Designing a minibinder against a histidine kinase/HSP90-like ATPase domain

The target is a histidine kinase/HSP90-like ATPase domain-containing protein from Bacillota.

Target sequence: MNREKFNFIVPAKAENLSMVRLTTSAIASKSNFSIEKIEDLKLCISEICNIIIKSESSEVFNIEYFLESEEIEVSIVGLEKPKQELEDIEMSKMILKALIEDVTFSKDHIKIRLIV

Starting binder sequence: SSDDVARAERALEAIKRLPKKDRQEPLEILKAYIASVEREVDLSTEEGRRAFRALRELRRRVEELERQ

Co-folded model of the target and the binder:
Amino acid sequence: MNREKFNFIVPAKAENLSMVRLTTSAIASKSNFSIEKIEDLKLCISEICNIIIKSESSEVFNIEYFLESEEIEVSIVGLEKPKQELEDIEMSKMILKALIEDVTFSKDHIKIRLIV
Amino acid sequence: SSDDVARAERALEAIKRLPKKDRQEPLEILKAYIASVEREVDLSTEEGRRAFRALRELRRRVEELERQ
């Protein structure tokens, strides 16, 4: 089964969040995900993007999508040590873990995996 | 701001997906966030007054969920 890769890079600014959500929706729609799961993925990616903006851990949203017929993996990569600690980071992590069980927080990337 | 209210609402909807036994800590986190946003609302503006009312309603919904 072949795996499609998409790369998407835009400045890490709030004005680009709608573009990130649209791109995510378009890519995920190529597979058999329910509307509810696609919306959950979009919310998770938006929340990660907000973390990046507020923590100043990257000047860009650098997003890698790996798509299969029954799975999508999304990695937001190129993250550096946060320049600012966020008081509401716990709320962001709570949202992510409640919406998508398979979320990995690493030093230089955050990875989400969603299975149909 | 309106973005903060929407985020709080999304957080509440996410918490509802958790098993009841796992909601206590997330709800405490959400309550703290709502309180922090309420402290920064500008009640002299219409936008601020709408946000304040929306946050009050969210707080009520949080309290209802805690009782379940």

All structures and all effects on binding described here come from computation, not from measurement.

1. How does the design respond to Arg17→Gln in the binder's first helix? Result: the change is predicted to be damaging, so the starting design remains the reference, the best design so far and the basis for the next round. Arg17 forms salt bridges with the target's Glu36 and Asp40, whereas the variant cannot be placed on the target with confidence. Glutamine is polar but uncharged, which suggests that this acidic patch needs a positive partner.

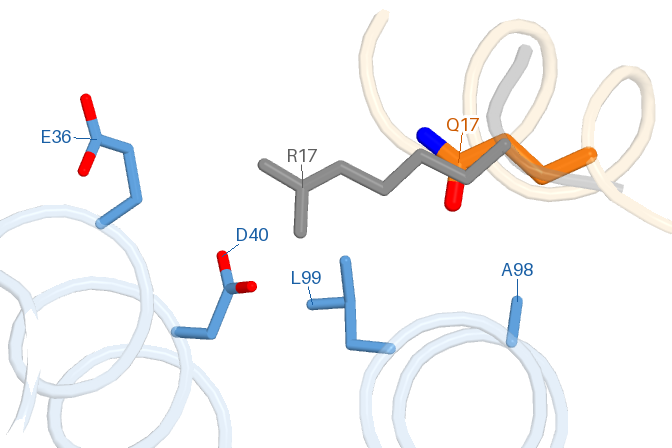
Arg17→Gln near target Glu36, Asp40, Ala98 and Leu99, with the old side chain in gray, the new one in orange and target residues in blue. Here and below, any dashes link polar atoms that lie close in one sampled model; the description keeps to bonds found in a majority of the models.

2. What does Arg10→Pro do in the same helix? Result: it scores below the reference and is dropped. Arg10 rests against the target's Leu43, and with proline no reliable binding arrangement emerges. Proline cannot donate a backbone hydrogen bond, so a disturbed helix may matter as much as the lost contact.

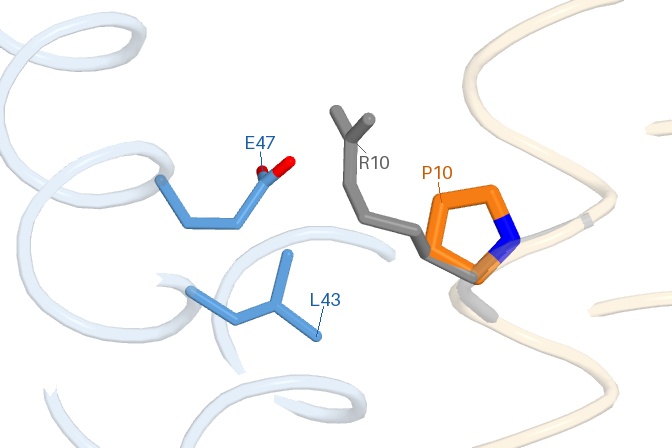
Arg10→Pro, with target Leu43 and Glu47.

3. What follows from Tyr33→Trp in the binder's second helix? Result: it is expected to enhance affinity, and this design becomes the reference. Tyrosine lies against the target's Asp88 and Met91. Tryptophan keeps the Met91 contact and makes a hydrogen bond to Asp88, while binder Ile29 gains contact with target Met94. An indole, with its broad nonpolar face and NH donor, seems well suited to a methionine beside an aspartate.

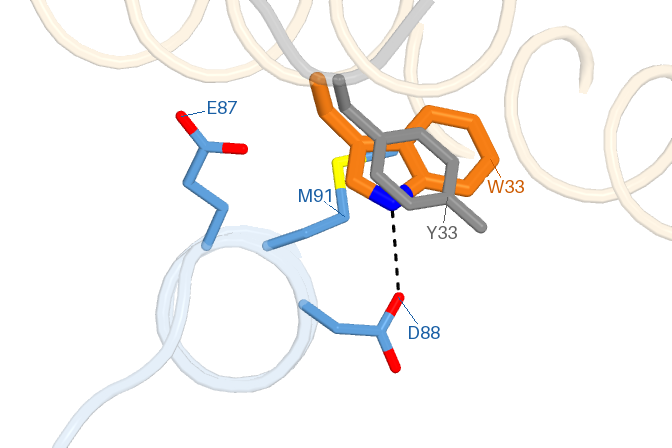
Tyr33→Trp, with target Glu87, Asp88 and Met91.

4. How does Arg7→Asn fare in the first helix? Result: it scores far below the reference, and Arg7 stays. The arginine forms salt bridges with target Glu47 and Asp88, makes hydrogen bonds to Ser92 and the Asp88 backbone, and leans on Met91, despite the like charge of target Lys54 nearby. The variant has no dependable placement. Asparagine is neutral and probably too short to span these partners.

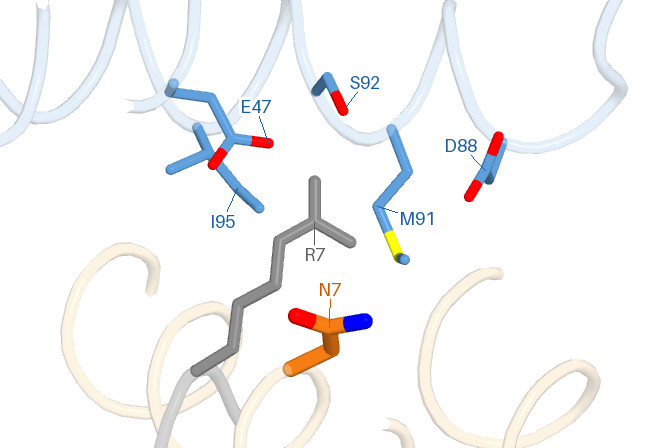
Arg7→Asn, with target Glu47, Asp88, Met91, Ser92 and Ile95.

5. What about an aromatic side chain there, Arg7→Tyr? Result: it is predicted to be severely damaging and is rejected. The model does not settle on a convincing complex. Tyrosine offers bulk and a hydroxyl group but cannot reproduce the salt bridges to target Glu47 and Asp88, so size and hydrogen bonding alone appear insufficient.

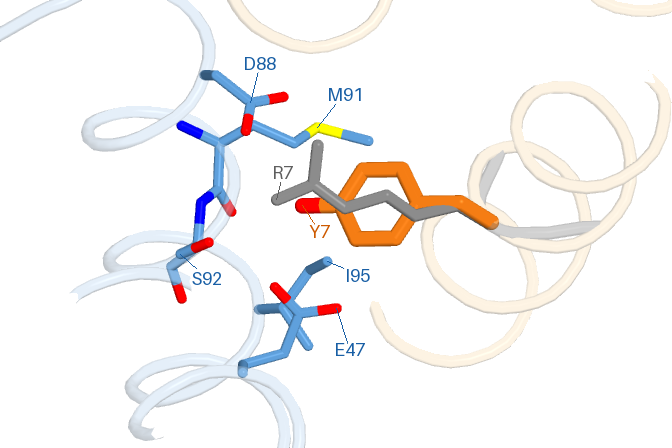
Arg7→Tyr, with the variant overlaid on the earlier design's pose, beside target Glu47, Asp88, Met91, Ser92 and Ile95.

6. What is the effect of Ile29→Leu in the second helix? Result: it is expected to reduce affinity sharply, so Ile29 is kept. In the reference, isoleucine sits against target Met94, while the leucine variant's position on the target is uncertain. The two side chains have the same size and similar hydrophobicity, which points to shape, perhaps isoleucine's branch next to the backbone.

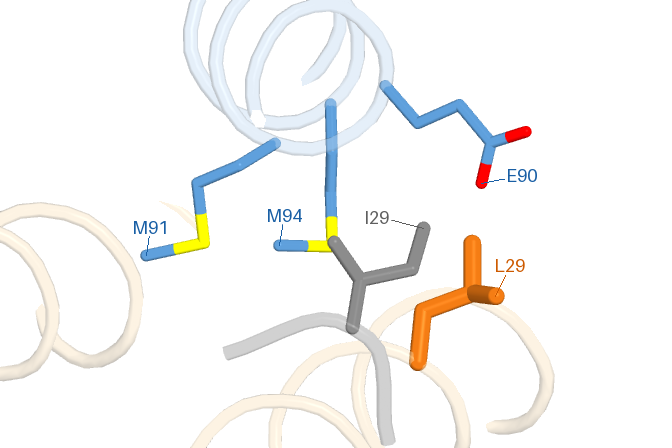
Ile29→Leu, with target Glu90, Met91 and Met94.

7. What happens when Glu40→Arg reverses a charge further along that helix? Result: the change is predicted to be advantageous and is carried forward. Glutamate has no lasting contact with the target, whereas arginine forms a salt bridge with Glu85 in a target loop. Elsewhere, binder Arg17 loses its bridge to target Glu36. The gain could come from the new pairing, from removing a negative charge near an acidic surface, or from both.

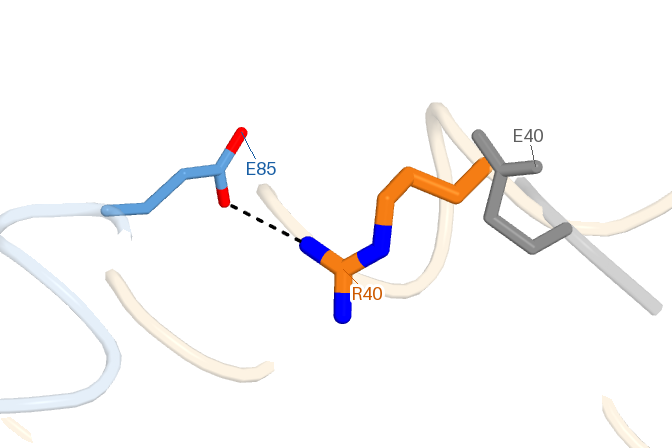
Glu40→Arg, with target Glu85.

8. How does Ala14→Ile in the first helix compare? Result: it scores above the reference and takes its place. Alanine touches target Leu99, and isoleucine reaches Ala98 as well. A salt bridge also appears between binder Arg39 and target Glu87. The larger nonpolar side chain probably covers this hydrophobic stretch of target helix more fully.

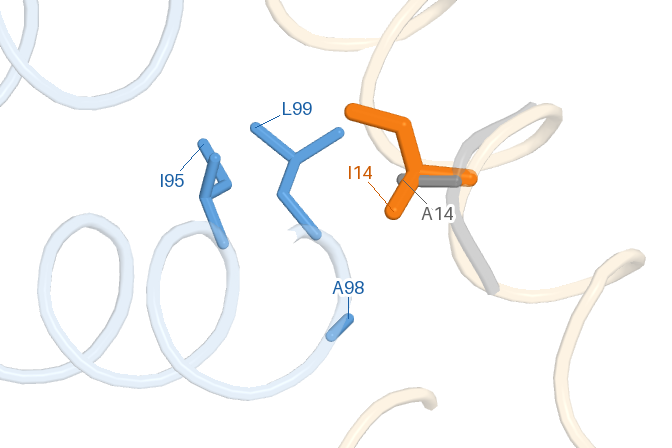
Ala14→Ile, with target Ile95, Ala98 and Leu99.

9. What does Arg7→Pro do to the updated design? Result: it is expected to reduce affinity greatly and is discarded. Proline merely rests on target Asp88, giving up arginine's salt bridges, its hydrogen bond to Ser92 and its packing against Met91 and Ile95. Binder Trp33 also loses its hydrogen bond to Asp88. New salt bridges, from binder Arg10 to target Glu47 and from binder Arg40 to target Glu87, apparently fail to compensate, and proline may also strain the helix.

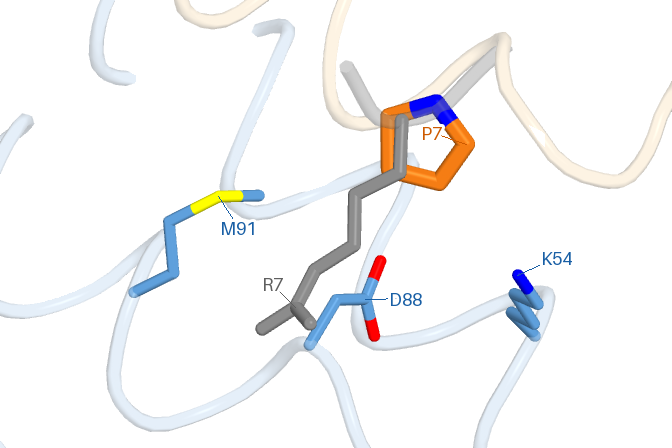
Arg7→Pro, with the old binder overlaid on the new pose, beside target Lys54, Asp88 and Met91.

10. How does the second helix respond to Ile29→Phe? Result: the variant scores far below the reference, which stands. Ile29 now fits against target Glu90, Met91 and Met94, and phenylalanine yields no trustworthy complex. Taken with the leucine round, this suggests a site that selects for a particular shape, where being hydrophobic is not enough.

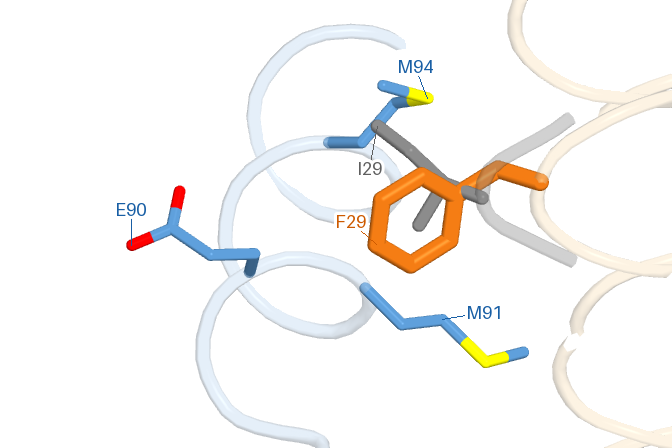
Ile29→Phe, with target Glu90, Met91 and Met94.

11. What comes of Arg7→Ile, a branched nonpolar replacement? Result: it is predicted to be highly damaging and is not adopted. Isoleucine contacts target Leu43 and Glu47 but cannot form arginine's salt bridges, and the binder shifts. Although some new contacts appear, binder Ala11, Ile15 and Arg17 lose those with target Met91, Met94 and Asp40, respectively. Arg7 thus seems to help hold the whole helix in register.

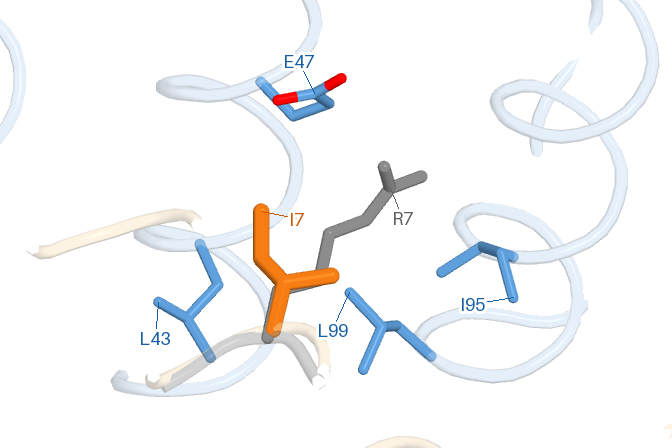
Arg7→Ile, with the old binder overlaid on the new pose, beside target Leu43, Glu47, Ile95 and Leu99.

12. What about Ala8→Leu, one position along? Result: it scores far below the reference and is set aside. Alanine only grazes target Met91, and with leucine the binder finds no clear place on the target. There may be too little room here for a large side chain, either against the target or within the binder itself.

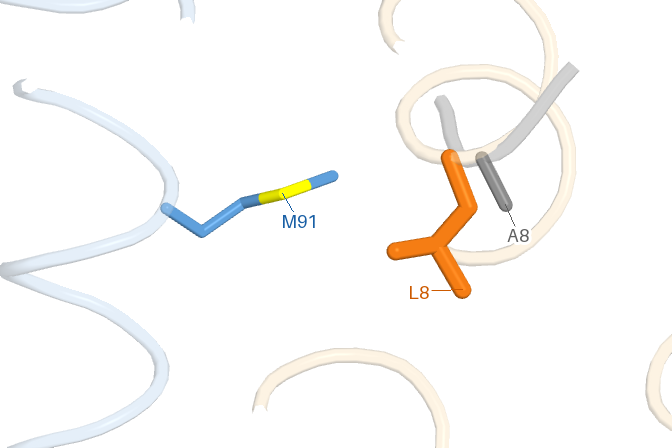
Ala8→Leu, with the variant overlaid on the earlier design's pose, beside target Met91.

13. How does Arg40→Gln fare in the second helix? Result: it is predicted to be tolerated, scoring about level with the reference, which keeps Arg40. By this stage the arginine only brushes target Glu85. Glutamine makes no consistent contact, and the bridge from binder Arg39 to target Glu87 disappears. Since a neutral residue does about as well, the gain in round 7 may owe more to removing glutamate than to adding arginine.

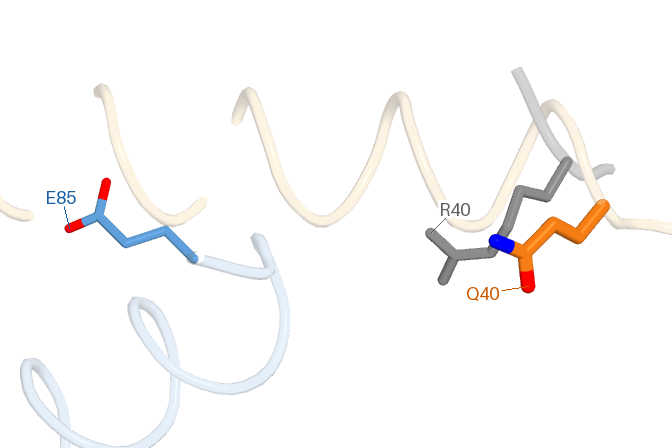
Arg40→Gln, with target Glu85.

14. What does Leu18→Ile do in the loop after the binder's first helix? Result: it is expected to leave affinity about unchanged, and Leu18 stays. Both side chains lie against target Ala98, and the bridge from binder Arg39 to target Glu87 is again lost without evident cost. This loop position seems less sensitive to branching than position 29.

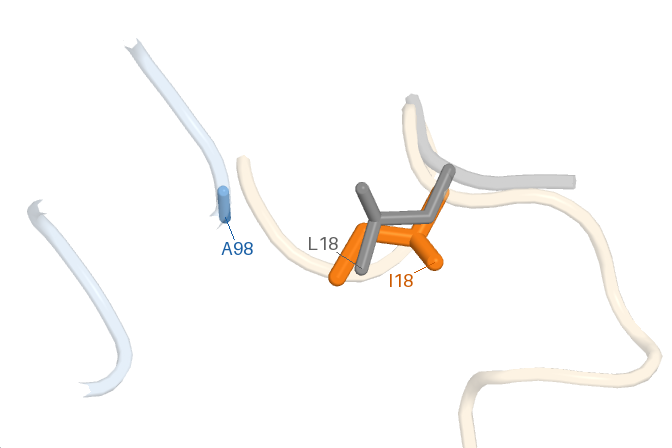
Leu18→Ile, with target Ala98.

15. What is the effect of Pro26→Trp in the second helix? Result: it is predicted to be strongly damaging, so proline remains. Proline sits against target Met94, and tryptophan touches both Met94 and Lys97. Contacts elsewhere are rearranged: some are gained, but binder Ala11, Leu18 and Ile29 part from target Ile95, Ala98 and Met91, respectively. The bulky ring plausibly makes its own contacts at the expense of its neighbours' fit.

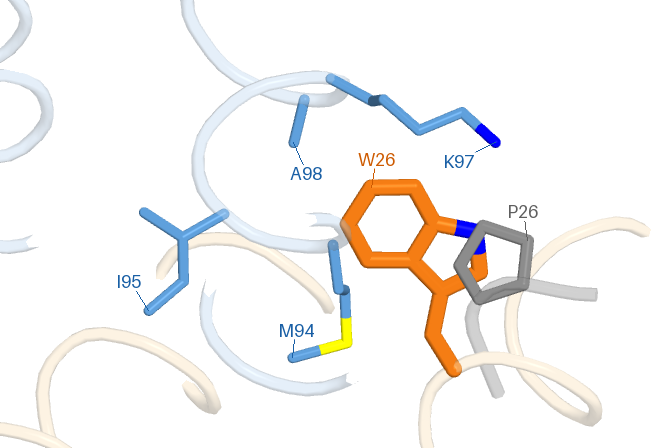
Pro26→Trp, with target Met94, Ile95, Lys97 and Ala98.

16. How does Trp33→Phe compare? Result: it scores about the same as the reference, and Trp33 is retained. Phenylalanine still lies against target Asp88 and Met91, but lacks tryptophan's hydrogen bond to Asp88 and its contact with Glu87. Among other shifts, binder Asp4 gains a salt bridge to target Lys54 while nearing the like charge of Asp88. The hydrogen bond therefore looks dispensable, and the contacts do not fully explain why tyrosine did less well.

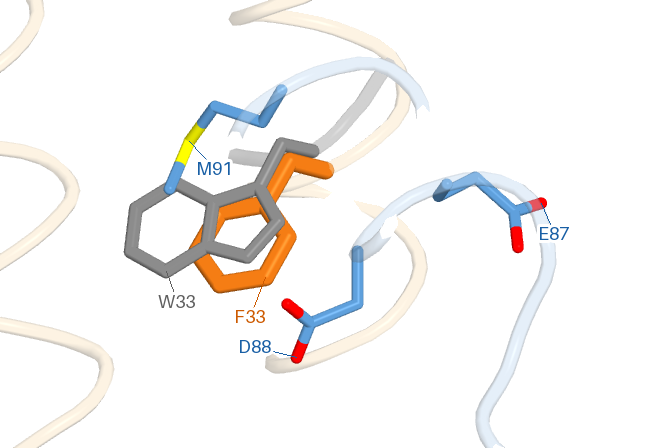
Trp33→Phe, with target Glu87, Asp88 and Met91.

17. What happens when Ala8→Gly in the first helix is combined with Lys21→Glu and Ser36→Ala in the second? Result: together they are expected to enhance affinity, and all three enter the reference. Gly8 skims target Met91 as alanine did, neither residue at position 21 has a persistent target contact, and Ala36 meets target Glu87 as serine did. Binder Ile29 loses its contact with Met91. These contacts do not explain the gain, and no single change can be credited.

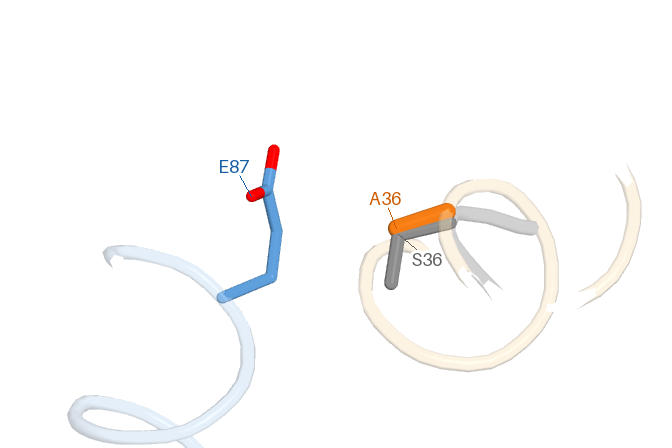
Ser36→Ala, with target Glu87.

18. What follows from Ile29→Glu in the second helix? Result: it scores far below the reference and is not kept. Isoleucine nestles against target Glu90 and Met94, while the glutamate variant cannot be positioned reliably. A carboxylate would probably be repelled by Glu90 and make a poor partner for methionine, in addition to lacking the shape this site appears to prefer.

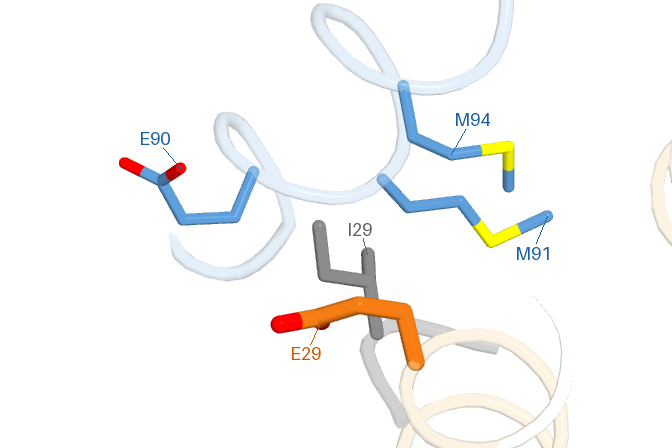
Ile29→Glu, with target Glu90, Met91 and Met94.

The best design overall comes from round 17. It carries Ala8→Gly, Ala14→Ile, Lys21→Glu, Tyr33→Trp, Ser36→Ala and Glu40→Arg, scores far above the starting design, and has a confidently predicted interface.

Final binder sequence: SSDDVARGERALEIIKRLPKEDRQEPLEILKAWIAAVERRVDLSTEEGRRAFRALRELRRRVEELERQ

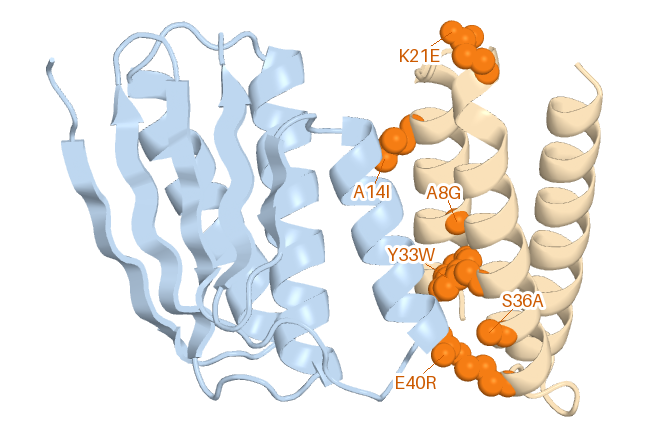
The whole final complex, with the target in pale blue, the binder in pale orange and the side chains that differ from the start as orange spheres.

For this target, the predictions favor a binder that covers the nonpolar strip of Met91, Met94, Ile95, Ala98 and Leu99 and offers positive charge to the acidic residues around it. Binder Arg7 pairs with target Glu47 and Asp88, and every replacement tried is predicted to be very costly. Arginine is also preferred over glutamine at binder position 17, opposite target Glu36 and Asp40. Binder Arg40 pairs with target Asp88 in the final model, though avoiding a negative charge there may be enough.

Along the nonpolar strip, the predictions favor close fit. Isoleucine is preferred over alanine at binder position 14, and over leucine, phenylalanine and glutamate at 29. Position 33 accepts tryptophan or phenylalanine, and position 18 leucine or isoleucine. Binder Ala11, Ile15 and Leu30 add to the modelled packing, although no round varies them. The predictions also favor keeping positions 8 and 26 compact, and weigh against proline at 7 or 10 in the first helix.